# Mutating a nanobody against a lipoyl domain-containing protein

The target was a lipoyl domain-containing protein from Erythrobacteraceae, and the sequence used may represent just one domain. Its binding site combined an exposed strand with neighbouring loops.

Target sequence: MREVPFFVPDEMASYGPELVHEWHVATGSEFAEGIPLVTIETEVARIEVMSRFPGRLKEIHAGVGFSATPGTQLATLEVTDWVYDNQIGE

Starting nanobody: QVQLVESGGGLVQAGGSLRLACIASGRLSSNSVMAWFRQAPGKEREFVAAITWSGVLKYYGESVKGRFTISRDNAKNTVYLQMNRLKPEDTAVYFCAASLEAYALPVYPERYDFWGQGTQVTVSS

Predicted starting complex, target first:
């Protein structure tokens, strides 16, 4: 298992306060590729950030109510060596 | 040039569900954003949902959050809107839209380059 940081994606629009609204995966739980990990609340929309790979949620750094602008580290994930090498390490 | 065709609209009872589809003909880039907007009679066009090409970011308008889910199938050039727990106020013409640029502000209709003709959704009580 390898640790990887989970960030607010750089391509997310940033046009007002962005706050963590809800985590959809509990700390210590596994998640599949393509499921929502976190929802971010803004003045104009709620934004779901979907998982790009399967893993486990190791630690939340930005809990509900924390700032979630593009580039903010939200959590630390754990992934298999295969996922690290083939889906992330590019 | 891209053409968008919506389907799946219709009449449904309050509390029911519908699934809309929008098929794109022509080339959409990996930078594209696809979205749903709606317009009820006498009202301005309202943002419903948007999704990036990768599907990593899904945007939802205030009035539909928690009830609607946007998804896309890039192999079929199709975007979907799953609408659950429908209310009479969801009654509108639903429009599919696409932007060629990842930098679009997904909630603003002026940022979208292509639009479908719309499909009517009517929710009765």
């Amino acid at each position: 298992m390898r640790e990887v940081p989970f960030f607010v994606p750089d391509e997310m629009a940033s046009y007002g306060p962005e706050l963590v609204h809800e985590w959809h995966v509990a700390t210590g739980s596994e998640f599949a590729e393509g499921i929502p990990l976190v929802t971010i609340e803004t003045e104009v929309a709620r934004i779901e950030v979907m998982s790009r790979f399967p893993g486990r949620l190791k630690e939340i750094h930005a809990g509900v109510g924390f700032s979630a602008t593009p580039g903010t580290q939200l959590a630390t994930l754990e992934v298999t060596d295969w996922v690290y090498d083939n889906q992330i390490g590019e | 040039q891209v053409q968008l065709v919506e389907s799946g609209g219709g009449l449904v009872q309050a509390g029911g569900s519908l699934r809309l589809a929008c098929i794109a003909s022509g080339r959409l880039s990996s930078n594209s954003v696809m979205a749903w907007f709606r317009q009820a009679p006498g009202k301005e066009r309202e943002f419903v949902a948007a999704i990036t090409w990768s599907g990593v970011l899904k945007y939802y308008g205030e009035s539909v959050k928690g009830r609607f889910t946007i998804s896309r199938d890039n192999a079929k050039n199709t975007v979907y809107l799953q609408m659950n727990r429908l209310k009479p106020e969801d009654t509108a013409v639903y429009f599919c839209a696409a932007s060629l640029e990842a930098y679009a502000l997904p909630v603003y209709p002026e940022r979208y380059d292509f639009w479908g003709q719309g499909t009517q959704v009517t929710v009765s009580s």

All structures and binding outcomes here were computed, not measured. Residues are numbered sequentially along each chain, not by an antibody scheme.

Initially, binder residues V56, K58 and Y60, in and just after CDR2, paired through their backbones with target M50, E48 and R46. Binder L57 lay against target P9, E11 and M12, while binder Y59 hydrogen-bonded to the target's A13 backbone and rested on its I47. In CDR3, L105 met target Y15 and V107 met target V44. Each round mutated the binder's best design so far, the parent, and was compared with it.

## Round 1: G55W, Y59F, L105W

Owing to G55W, Y59F and L105W, the complex was predicted to weaken. In CDR2, W55 reached target G34 and M50, and in CDR3, W105 spanned target Y15 and V44. But F59, lacking tyrosine's hydroxyl, lost the hydrogen bond to target A13. That loss may have outweighed the added surface, though no mutation was tested alone. The starting design remained the parent.

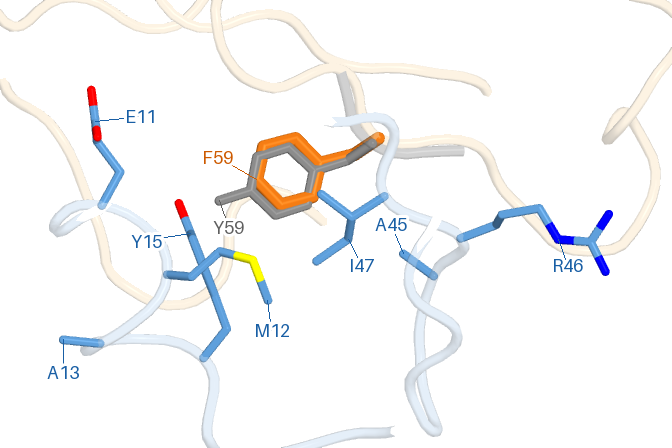
Y59F with target E11, M12, A13, Y15 and A45 to I47; close-ups show old side chains gray, new ones orange and target residues blue. Each close-up shows one of several predicted models, with close polar atoms joined by dashes; a bond that most other predictions lack is treated as absent in the text.

## Round 2: L105R

Assuming the binder acquired L105R, the complex was expected to be more stable. Arginine's long stem kept leucine's contact with target Y15, and the residue added a hydrogen bond to the target's S14 backbone. The surrounding fit tightened too: binder V107 gained a backbone hydrogen bond to Y15, binder Y59 reached that same residue, and binder P106 met target A13. Arginine probably helped seat CDR3 against this loop, and the variant became the parent.

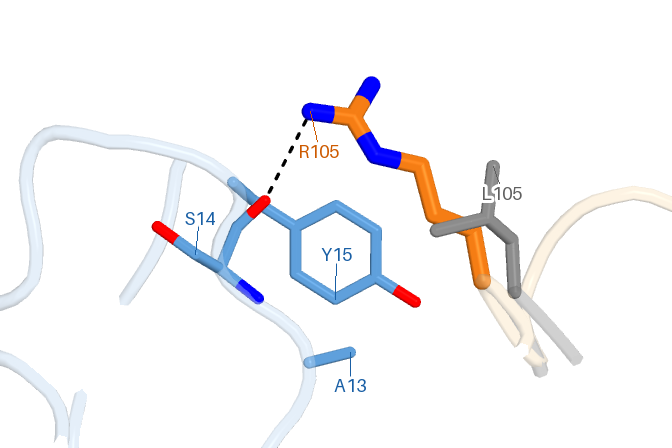
L105R beside target A13, S14 and Y15.

## Round 3: P106E, V107Y, Y108F

In this binder, P106E, V107Y and Y108F reduced predicted binding. E106 only grazed the target where proline had rested on A13. Y107 extended to target A45 but lost its backbone bond to target Y15, which binder Y59 also left. F108 and the binder's A104 backbone engaged Y15 instead, an apparently poorer arrangement that was not kept.

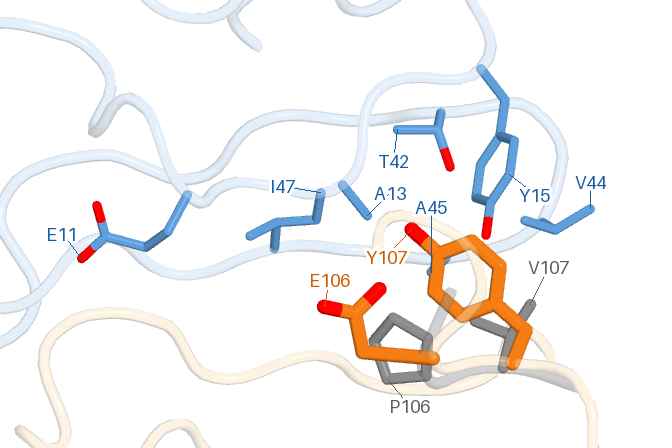
V107Y and P106E among target E11, A13, Y15, T42, V44, A45 and I47.

## Round 4: V107M

With V107M, the modelled complex weakened sharply. Methionine still touched target Y15 and V44, but the backbone bond to Y15 disappeared, and binder Y59 and P106 both lost hold of target A13. A side chain longer than valine probably shifted the loop, disturbing contacts beyond its own.

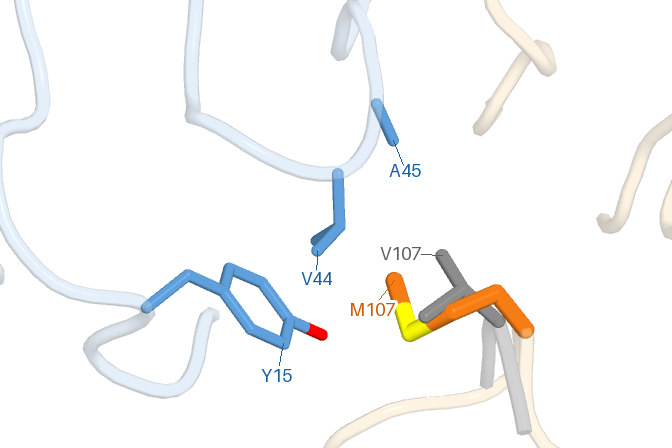
V107M beside target Y15, V44 and A45.

## Round 5: L57V, Y59T, P106N

Given L57V, Y59T and P106N, the complex was expected to be much less stable. V57 retained leucine's partners, but the short T59 kept only target I47, abandoning A13 and Y15. New hydrogen bonds, from the N106 backbone to target Y15 and from binder T52 and S54 to target E11, did not compensate. Losing tyrosine's reach was a plausible cause.

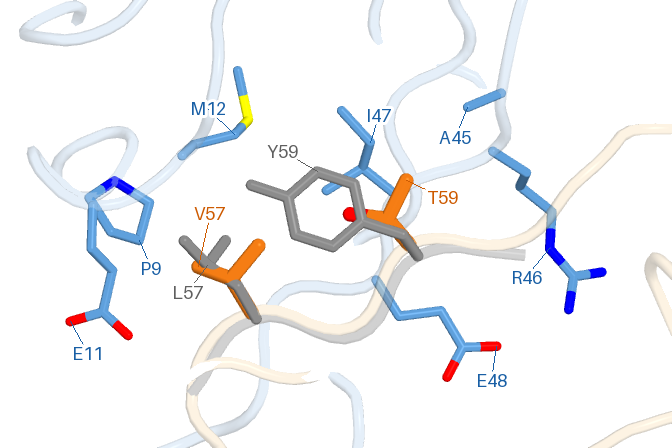
L57V and Y59T with target P9, E11, M12 and A45 to E48.

## Round 6: G55I, K58H, V107F

Together, G55I, K58H and V107F greatly reduced predicted binding. I55, like glycine, merely brushed target M50. H58 preserved the strand pairing and added a hydrogen bond to target E48, though histidine largely lacks lysine's positive charge. F107 reached target A45 but lost the backbone bond to Y15, again suggesting that bulk suited this position poorly.

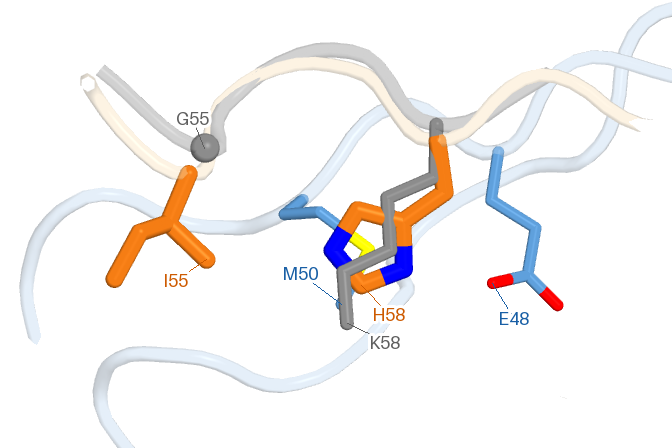
K58H and G55I near target E48 and M50.

## Round 7: L57F

Owing to L57F alone, the complex was predicted to weaken severely. The binder could no longer be placed reliably, so its new contacts were unknown. Leucine had nestled against target P9, E11 and M12, where a rigid ring probably did not fit.

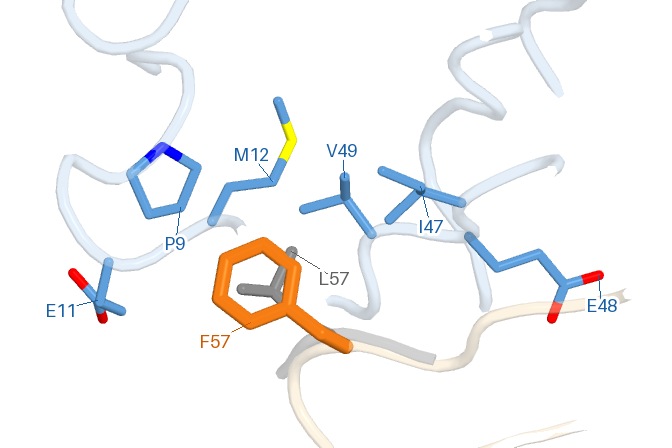
L57F amid target P9, E11, M12 and I47 to V49.

## Round 8: L57I, Y59R, P106V

Assuming the binder took on L57I, Y59R and P106V, the complex was expected to be far less stable. No trustworthy binding arrangement emerged. The mutations altered the side chain facing target P9 and M12 and replaced both the tyrosine and the proline touching target A13, so the cause could not be isolated.

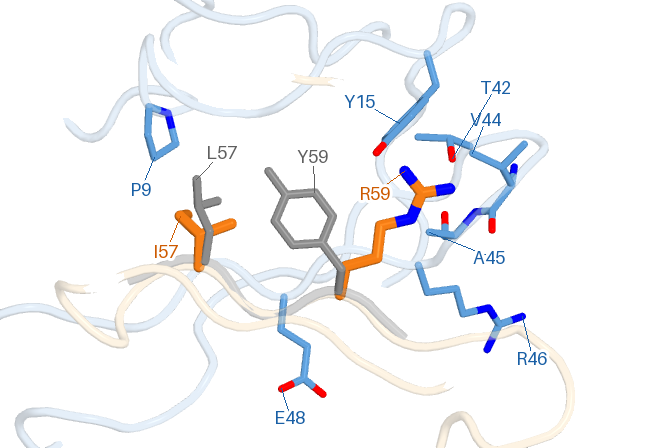
L57I and Y59R, superimposed on the parent's pose, with target P9, Y15, T42, V44 to R46 and E48.

## Round 9: Y108V

In this binder, Y108V left predicted binding essentially unaltered. Tyrosine had only skimmed target Y15 and V44, and valine made no lasting contact. This CDR3 ring apparently contributed little in this parent, which was retained.

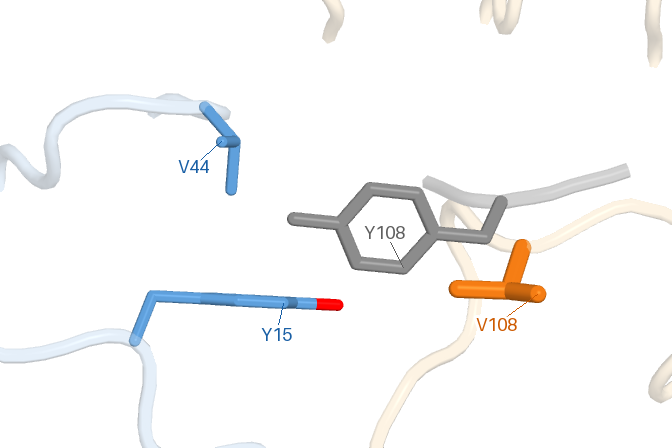
Y108V near target Y15 and V44.

## Round 10: V56I, R105Y, E110S

With V56I, R105Y and E110S, the modelled complex held about as well as before. I56 preserved the backbone pairing with target M50 and the contact with R52, while position 110 stayed off the interface. Y105 still lay against target Y15 but lost the bond to S14. That bond therefore seemed dispensable, unless the other mutations offset its loss. The parent stayed unchanged.

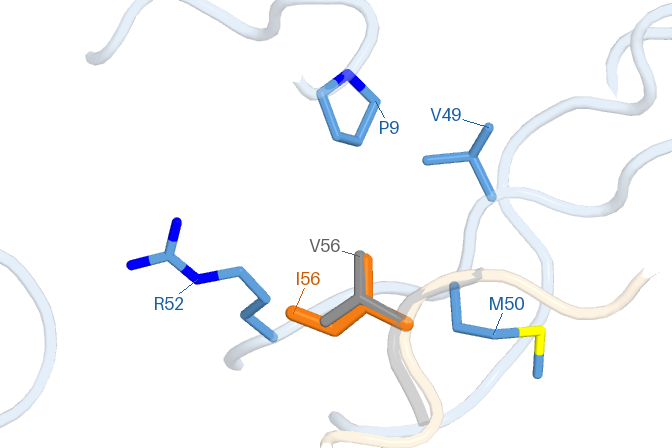
V56I with target P9, V49, M50 and R52.

## Round 11: V56P, A104L, R105L

Given V56P, A104L and R105L, the complex was expected to be much less stable. P56 kept the pairing with target M50 and added contact with P9, while L104 made only glancing contacts. L105 touched target A13 and Y15, but the gains of round 2 largely vanished: the bond to S14, binder V107's bond to Y15 and binder P106's contact with A13. This loosening of CDR3 probably contributed.

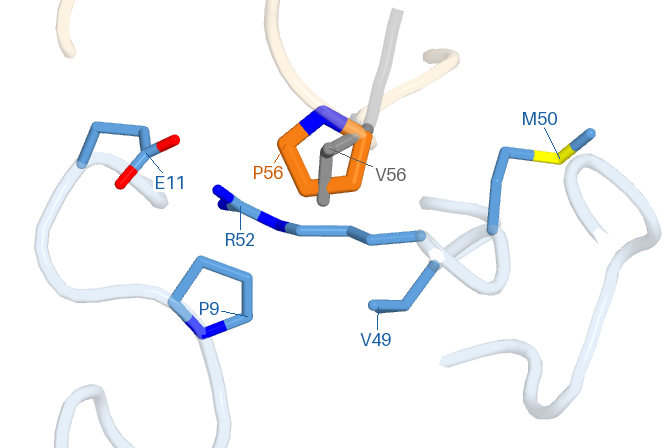
V56P with target P9, E11, V49, M50 and R52.

## Round 12: G55D, R105K, Y108F

The combination of G55D, R105K and Y108F reduced predicted binding. D55 and F108 remained marginal, like their predecessors. K105 kept the positive charge, yet lost the bond to target S14 and scarcely reached Y15, and binder V107 lost its backbone bond there. Charge alone seemed insufficient at 105; the flat groups of arginine and tyrosine may have supported the loop better.

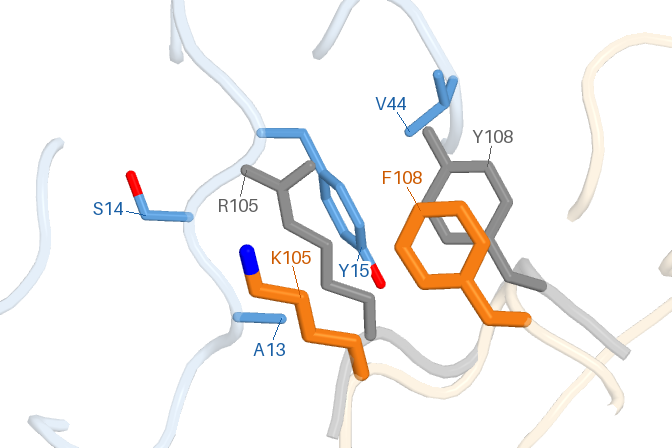
R105K and Y108F near target A13, S14, Y15 and V44.

## Round 13: Y103R, P106V, Y112L

Owing to Y103R, P106V and Y112L, the complex was predicted to strengthen. Y103 had made no persistent contact, whereas R103 hydrogen-bonded to the target's D10 backbone and lay against E11, an acidic stretch suited to a positive side chain. V106 gave up proline's contact with target A13 but formed a backbone bond to Y15, plausibly because valine has the amide hydrogen that proline lacks. Position 112 stayed off the interface. The credit could not be divided, and all three mutations passed into the new parent.

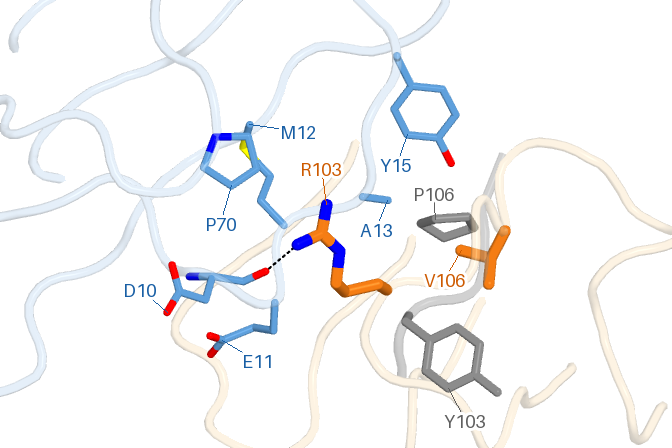
Y103R and P106V with target D10 to A13, Y15 and P70.

## Round 14: G55W, K58W, R105L

Assuming the binder acquired G55W, K58W and R105L, the complex was expected to be far less stable. Its geometry became too uncertain to assign contacts. Tryptophans may have crowded the strand around target E48 and M50, where K58 had sat, while leucine removed the arginine that had bonded to target S14.

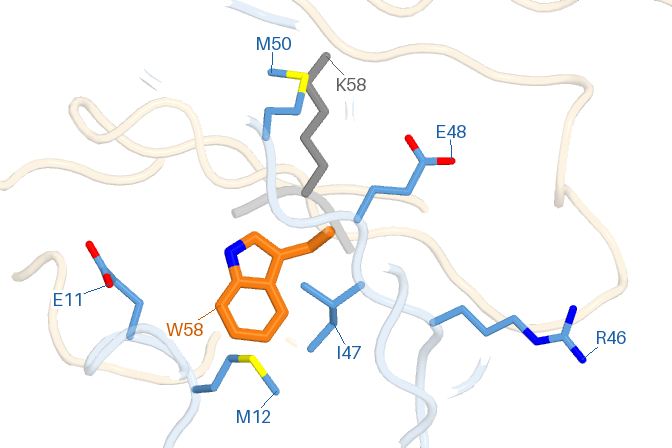
K58W with target E11, M12, R46 to E48 and M50.

## Round 15: V106L

In this binder, V106L reduced predicted binding. The backbone bond to target Y15 survived, but binder Y108, which rested on Y15 in this parent, lost that contact. Since Y108 had mattered little in round 9, the contacts explained the result only partly. Valine's branching may have held the loop in a better shape.

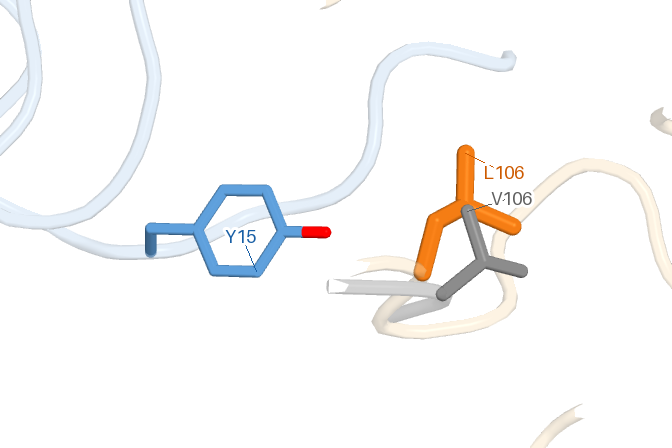
V106L beside target Y15.

## Round 16: S54Y, K58H, Y59H

With S54Y, K58H and Y59H, the modelled complex weakened drastically, and no dependable docking remained. S54 had been peripheral, near target E11, but K58 and Y59 had been central. Histidine at 59 may have been too short to reach target A13, and at 58 it offered less charge beside target E48.

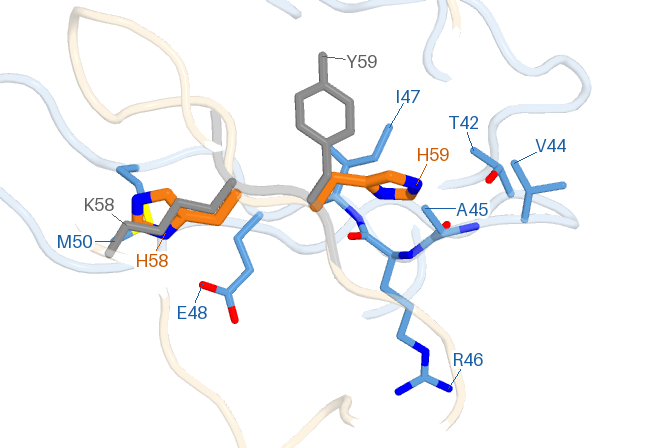
Y59H and K58H, overlaid on the parent's pose, with target T42, V44 to E48 and M50.

## Round 17: L57H

Given L57H, the complex was expected to be much less stable. As with phenylalanine, the binder's position could not be established. Neither ring replaced leucine against target P9, E11 and M12, suggesting a need for its aliphatic shape.

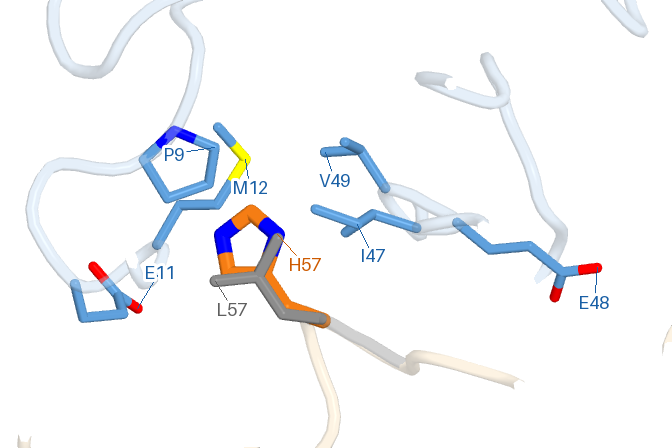
L57H, placed on the parent's pose, with target P9, E11, M12 and I47 to V49.

## What the target wanted

The best design came from round 13 and carried Y103R, L105R, P106V and Y112L. It was predicted to bind far better than the start, through a confidently modelled interface.

Final nanobody: QVQLVESGGGLVQAGGSLRLACIASGRLSSNSVMAWFRQAPGKEREFVAAITWSGVLKYYGESVKGRFTISRDNAKNTVYLQMNRLKPEDTAVYFCAASLEARARVVYPERLDFWGQGTQVTVSS

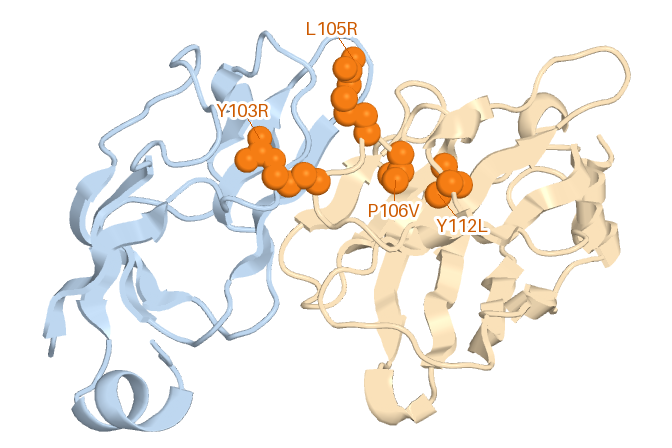
The whole final complex, with the target pale blue, the binder pale orange and side chains differing from the start as orange spheres.

The predictions favored preserving the backbone pairing of binder 56, 58 and 60 with target M50, E48 and R46. Within that strand they favored leucine at 57, lysine at 58 and tyrosine at 59, its hydroxyl reaching the target's A13 backbone, although 58 and 59 were only varied alongside other mutations. Binder E62 and K65 sat near like charges, target E41 and R46, and went untested.

In CDR3, they favored gripping the target loop from D10 to Y15: arginine at 103 beside the acidic residues, arginine or possibly tyrosine at 105, and compact valines at 106 and 107 with their backbones bonded to Y15. They argued against rings at 57, larger side chains at 106 or 107, and extra contact surface gained at the expense of those backbone hydrogen bonds.